Thioredoxin is a small redox protein that reduces disulfide bonds in other proteins. The site bound here spans its tryptophan-bearing active-site loop, a neighboring acidic loop and the surrounding helices and strands.

Target sequence: MLVHPVKDETFREEVLNHNLPVLVDFWAPWCGPCRMVSSIVDQVAEEYAASIKVVKVNTDENPSTASEYGIRSIPTLMIFKDGQRVDTVIGAVPRTTLSNTLSKYIK

Starting antibody Fv: VH: QVQLVQSGAEVKKPGSSVKVSCKASGYTSTRSTTSWVRQAPGQGLEYLGIIIMLTGITNYNEKFKGRVTITADKSTSTAYMELSSLRSEDTAVYYCARRYLDTGLGGRDEHVWGQGTMVTVSS VL: DVVMTQSPLSLPVTLGQPASISCRSSQSLLTYDGETYLYWFQQRPGQSPRRLIYKVSNRASGVPDRFSGSGSGTDFTLKISRVEAEDVGVYYCMQMGHSPPTFGQGTKLEIK

The two are predicted to dock like this:
């Protein structure tokens, strides 16, 4: 599993303190559109494996991070670089939208 | 130790709305979700929707889209469910259920139900 | 919607004997994170439901170890190793891995 879960308690270590750009997938199991996005996120994680870290946060179980970053709907994807949120993608978007957004922070 | 107390029974006419409250007592955890489930007399359980208490993120059963609104007041640990355009088939006991992690005991996954609120819709 | 089908719908059991309730889903309940969001609830006569089992096999707080859950994919089972008088009630399975969450029809357990 290339995309691994992160909890509220480990978010700083896994995301903020990481030296590559980190793509964060905020989701929940009861969220219908989240299934489609998870498939896209898996593809992107494989495509960019050397260039980014990809994680997921189950907001049903880990709501504090979602609250801290002002997330009001899921699915929501965020990109972190050097400990800072640098971009946000809200909703179920095509793979090309996600790839284009990520390319801004790679290399 | 955590109890959910729901608002009292209601008798409503078709076409009106009802708002049911669900307040946690003795509980302060921010890591919780509230679900709403109903049970028509003599029938099984039916899911209405859910809210993440801290963020306000909701999800609704499409069967009720446009008629159900779920909200939360974090400061009072209270969730609300409002069902509009009531019909006789909405007659049921409405339950709230809250899932939370008990941080003092290794983050145990806890789940409690309210006592239920009877809503009767009759002309 | 994912349909949850329980069998049997009525389950008369002699005190002290085992009981088994089947729950089948119309789609796999394995989700993107590798978890299976399948739950069991008990509703005693005149009471609110309470959670017995979460995520297939984990007993909820305060649930006796005579209750166990198992299964994967689309087929799940709740077992009671020795039925006691307090176990009378209706048992529901529920899935929360597809939108919307859905319940089985219920299995009424009675002492015969």

Numbering runs sequentially along each chain. Every structure and change in binding described here is predicted by computation, with nothing measured. Each step compares a variant with the reference, the best design up to that point.

## Step 1: Light-chain 31

Q: What does light-chain T31S do in CDR-L1?

A: The modelled interface improves, and this variant becomes the reference. Threonine only grazes target R35, while serine also brushes W27 and P29. Dropping a methyl group may let the loop sit more comfortably, though such faint contacts explain little.

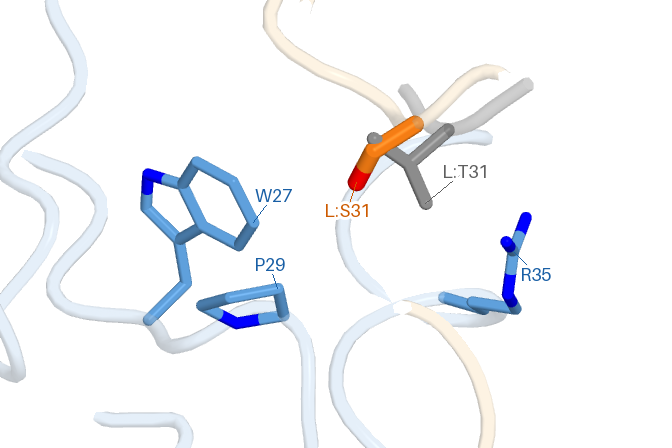
Light-chain T31S beside target W27, P29 and R35, with the old side chain gray, the new one orange and target residues blue. Dashes in these pictures mark polar contacts in a single prediction; the description keeps to bonds found in a majority of the models.

## Step 2: Heavy-chain 59, light-chain 31

Q: How does heavy-chain N59Q in CDR-H2 fare with light-chain S31R?

A: The pair underperforms in silico and is dropped. Glutamine shifts hydrogen bonding from the backbone of target W30 to that of C31 and G32. Arginine packs against target W27 and R35, where repulsion between positive charges may outweigh the closer fit.

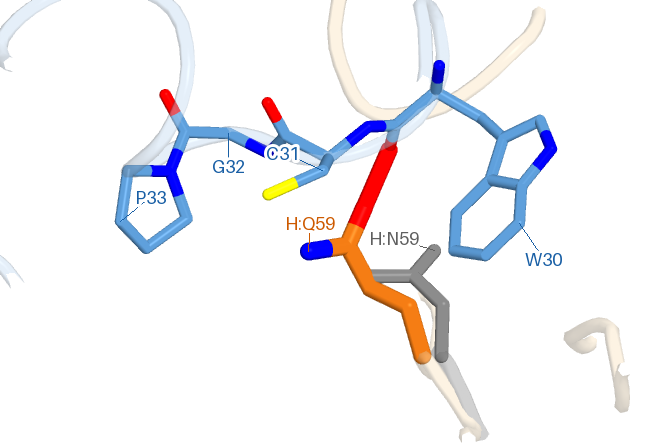
Heavy-chain N59Q near target W30, C31 and G32.

## Step 3: Heavy-chain 31, light-chain 33

Q: What about heavy-chain R31K in CDR-H1 with light-chain D33W in CDR-L1?

A: The modelled interface deteriorates, so the reference stands. Lysine keeps the salt bridges to target D8 and E9. Tryptophan covers more target surface than aspartate, but neighboring light-chain Y32 loses its hold on target D25, W27 and the hydrogen bond to K56, which suggests crowding.

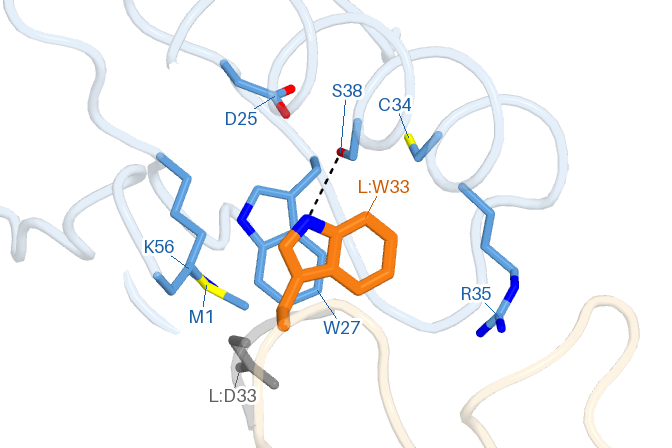
Light-chain D33W among target W27, R35, S38 and K56.

## Step 4: Heavy-chain 54

Q: Does heavy-chain L54I in CDR-H2 matter?

A: It is predicted to be harmless but brings no gain, so leucine stays. Isoleucine still rests against target P63 and S67, and the lost S64 contact appears dispensable.

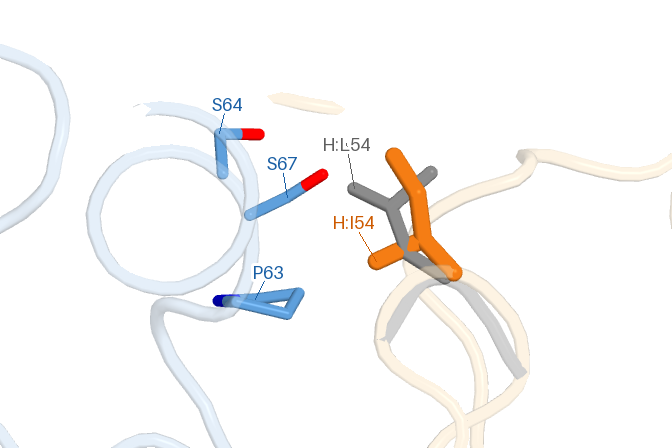
Heavy-chain L54I beside target P63, S64 and S67.

## Step 5: Position 31 in both chains

Q: What follows from heavy-chain R31F plus light-chain S31G?

A: The modelled interface deteriorates sharply, and neither swap is kept. Phenylalanine touches target P63 and S64 but cannot replace arginine's salt bridges to D8 and E9. Glycine only skims target R35 and may loosen its loop, since light-chain Y32 loses its hydrogen bonds to the target.

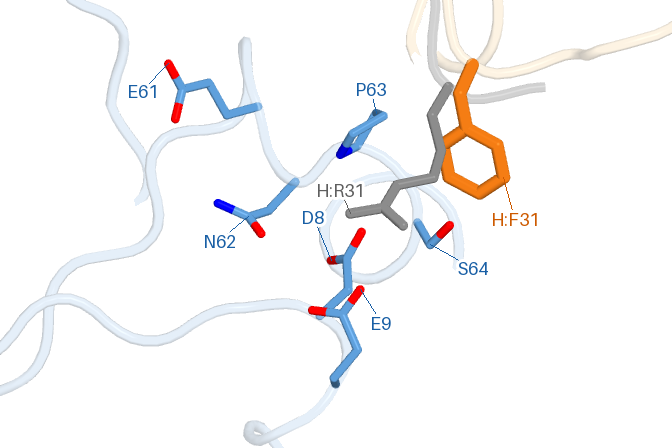
Heavy-chain R31F near target D8, E9, P63 and S64.

## Step 6: Heavy-chain 59, light-chain 32

Q: How do heavy-chain N59R and light-chain Y32F compare with the reference?

A: They underperform in silico and are set aside. Arginine gains a salt bridge to target D60, but heavy-chain R99 loses its own. Phenylalanine still packs against target W27, yet lacks the hydroxyl that bonds to D25, and the backbone bond to K56 also goes. Either swap could be responsible.

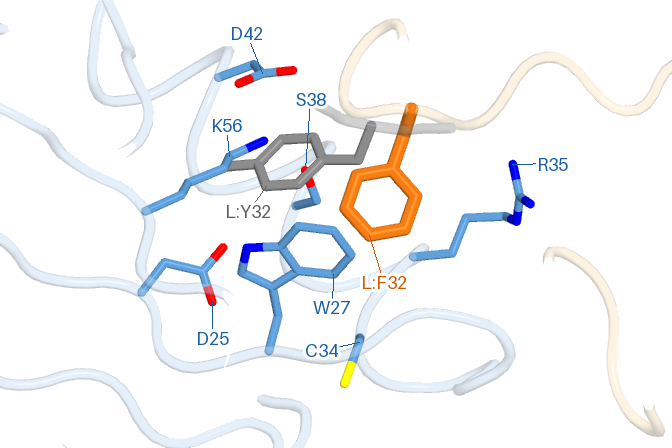
Light-chain Y32F with target D25, W27, S38 and K56.

## Step 7: Heavy-chain 54, light-chain 30

Q: What happens with heavy-chain L54T and light-chain L30F?

A: Together they are predicted to be very harmful, leaving the reference unchanged. Threonine scarcely reaches target P63 and S67, which both leucine and isoleucine cover. The light-chain position remains at the fringe of target R35. Lost hydrophobic packing is a plausible cause, though neither swap is tested alone.

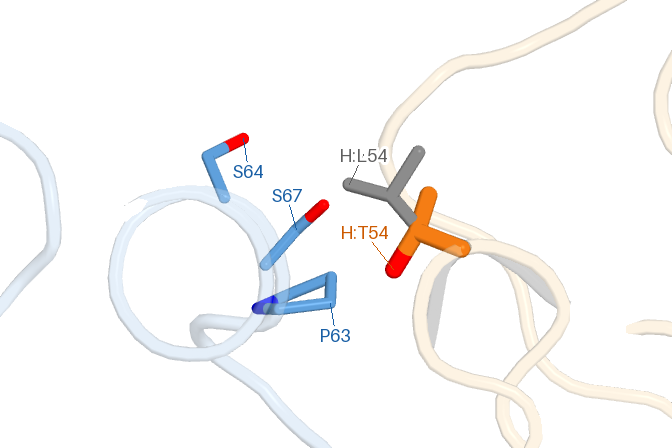
Heavy-chain L54T beside target P63, S64 and S67.

## Step 8: Heavy-chain 50, light-chain 32

Q: And heavy-chain I50N in CDR-H2 with light-chain Y32G?

A: This variant underperforms badly in silico and is discarded. Asparagine still meets target W30, but offers a polar amide to a largely nonpolar ring. Glycine gives up tyrosine's packing and hydrogen bonds around target D25, W27 and K56. Heavy-chain salt bridges to target E9 and D60 also disappear.

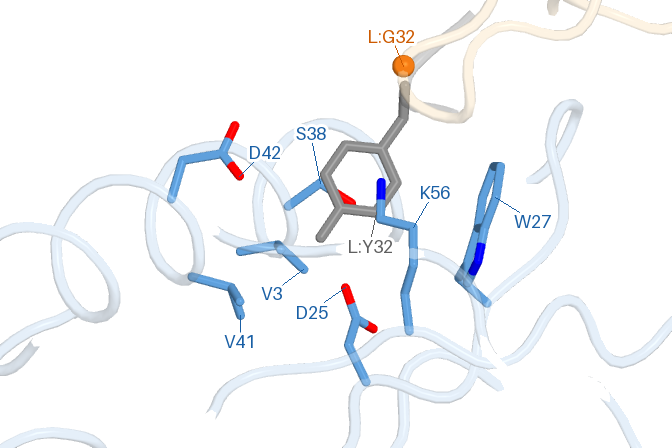
Light-chain Y32G near target D25, W27, S38 and K56.

## Step 9: Heavy-chain 57 and 99

Q: What comes of heavy-chain I57Q in CDR-H2 and R99K in CDR-H3?

A: Predicted binding is far worse, so both are rejected. In the reference, isoleucine lies against target I71, R72 and I74, while arginine pairs with D60 and E61. The variant cannot be placed reliably on the target, so its contacts offer no explanation.

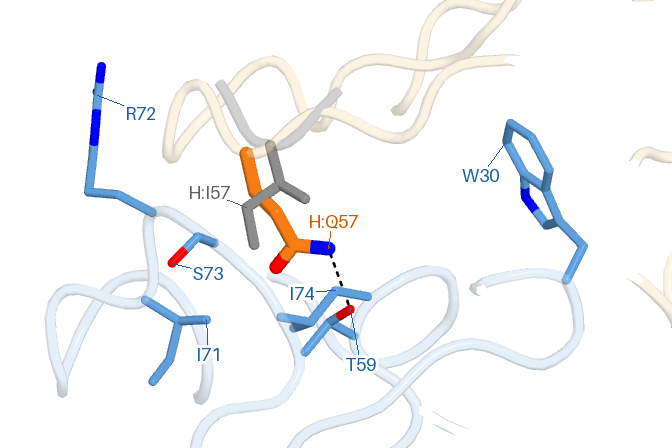
Heavy-chain I57Q with target I71, R72 and I74.

## Step 10: Light-chain 99

Q: What does light-chain S99I do in CDR-L3?

A: The modelled interface deteriorates greatly, and serine stays. Serine lightly brushes target W30, C31 and G32, whereas isoleucine packs against them. The added contact does not itself explain the loss, but a bulky, branched side chain may fit poorly against the active-site loop.

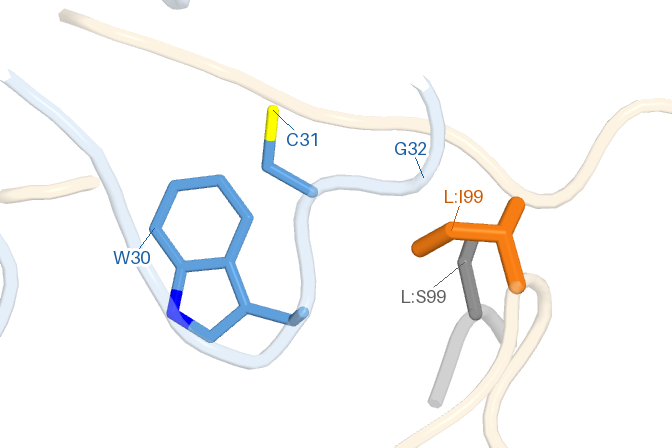
Light-chain S99I beside target W30, C31 and G32.

## Step 11: Heavy-chain 33 and 108

Q: How do heavy-chain T33S in CDR-H1 and R108I in CDR-H3 fare?

A: They outperform the reference in silico and are carried forward. Serine hydrogen-bonds to target D60, which threonine hardly touches, and heavy-chain I52 and L101 gain packing on target D60 and E61, respectively. Heavy-chain 108 makes no lasting target contact in either form, but could contribute indirectly.

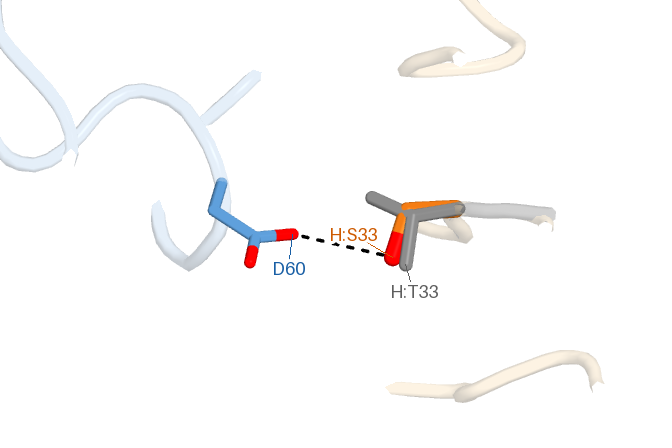
Heavy-chain T33S next to target D60.

## Step 12: Heavy-chain 31 and 52

Q: What is the effect of heavy-chain R31N with I52E in CDR-H2?

A: The combination is predicted to be severely harmful and is dropped. Asparagine forfeits the salt bridges to target D8 and E9. Glutamate adds hydrogen bonds to target T59 and the D60 backbone, but brings negative charge close to D60. Both swaps plausibly clash with this surface's acidic character.

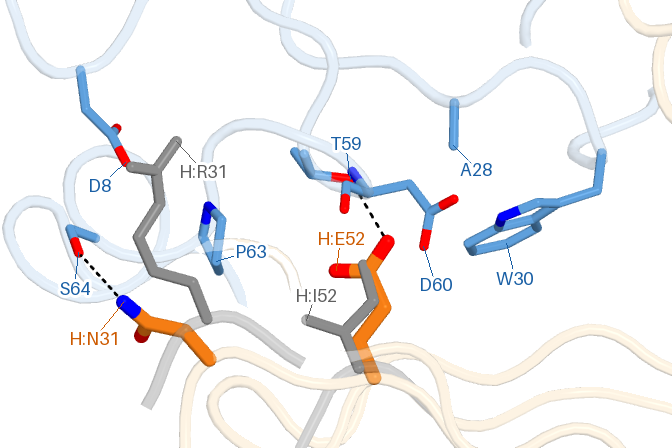
Heavy-chain I52E and R31N around target D8, W30, T59, D60 and P63.

## Step 13: Light-chain 37

Q: Does light-chain Y37H in CDR-L1 change anything?

A: The modelled interface holds about level, and the reference keeps tyrosine. Histidine preserves packing on target P29 but loses the hydrogen bond to N58, suggesting that this bond adds little.

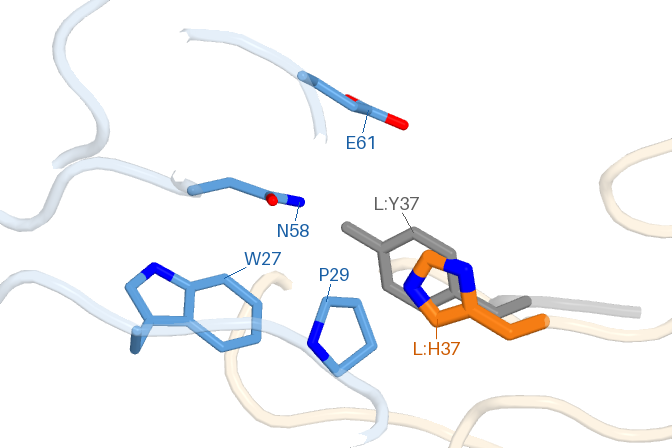
Light-chain Y37H near target P29 and N58.

## Step 14: Heavy-chain 32 and 101

Q: What about heavy-chain S32A in CDR-H1 with L101V in CDR-H3?

A: The pair is predicted to be helpful and joins the reference. Alanine, like serine, makes no persistent target contact, and valine retains leucine's packing on target E61. Heavy-chain T103 now rests against target K7, although heavy-chain D102 nears the like-charged target E9. The loops may settle differently, but the contacts leave the cause open.

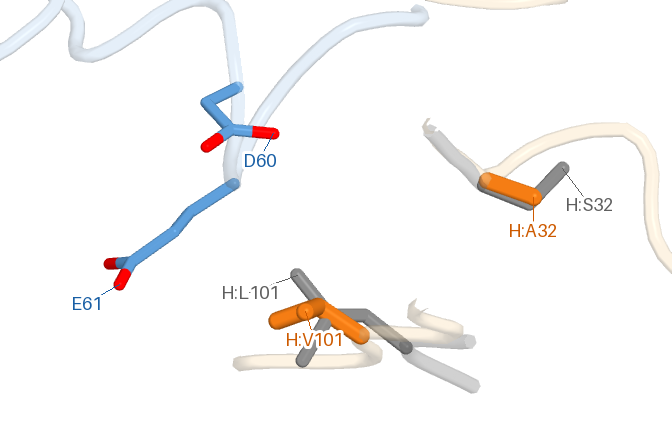
Heavy-chain L101V and S32A with target D60 and E61.

## Step 15: Light-chain 33 and 37

Q: How does light-chain D33Y perform alongside Y37L?

A: The variant underperforms in silico and is not kept. Tyrosine touches target W27 and K56, as aspartate does. Leucine keeps target P29 but loses the N58 bond, a loss tolerated with histidine. The cost may instead involve light-chain Y32, whose backbone hydrogen bond with target K56 disappears.

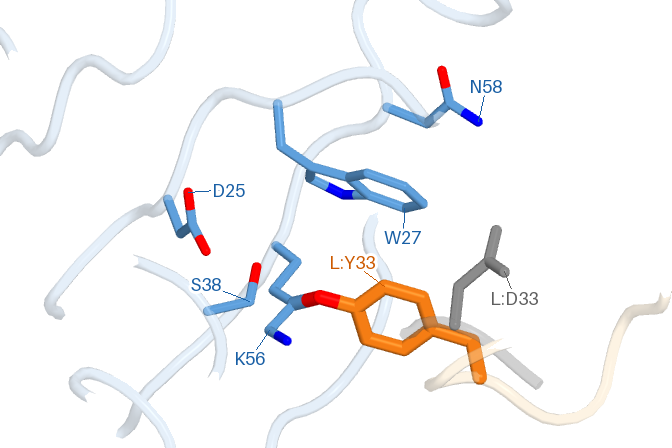
Light-chain D33Y beside target W27 and K56.

## What this target wants

The best design combines light-chain T31S with heavy-chain S32A, T33S, L101V and R108I, and far outperforms the start in silico.

Final sequence: VH: QVQLVQSGAEVKKPGSSVKVSCKASGYTSTRASTSWVRQAPGQGLEYLGIIIMLTGITNYNEKFKGRVTITADKSTSTAYMELSSLRSEDTAVYYCARRYVDTGLGGIDEHVWGQGTMVTVSS VL: DVVMTQSPLSLPVTLGQPASISCRSSQSLLSYDGETYLYWFQQRPGQSPRRLIYKVSNRASGVPDRFSGSGSGTDFTLKISRVEAEDVGVYYCMQMGHSPPTFGQGTKLEIK

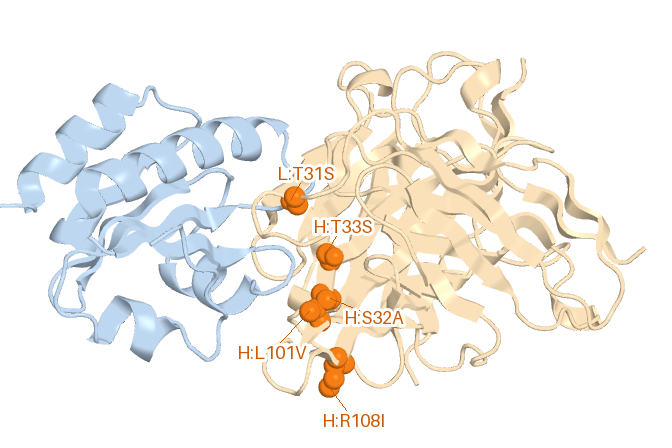
The final complex, with the target pale blue, the binder pale orange and side chains that differ from the start as orange spheres.

The predictions favor positive charge and hydrogen-bond donors opposite the acidic patches: heavy-chain R31 facing target D8 and E9, heavy-chain R99 facing D60 and E61, and a small heavy-chain S33 beside D60. Nonpolar heavy-chain I50 and I52 and light-chain M96 surround target W30. Leucine or isoleucine suits heavy-chain 54 against target P63 and S67, while heavy-chain I57 covers target I71 and I74.

Light-chain Y32 supplies a ring for target W27 and a hydroxyl for D25, and the favored designs leave it undisturbed, with small serines at light-chain 31 and 99. The predictions disfavor isoleucine at light-chain 99 and, less certainly because those swaps come in pairs, large aromatics at light-chain 33 and like charges near target R35 or D60.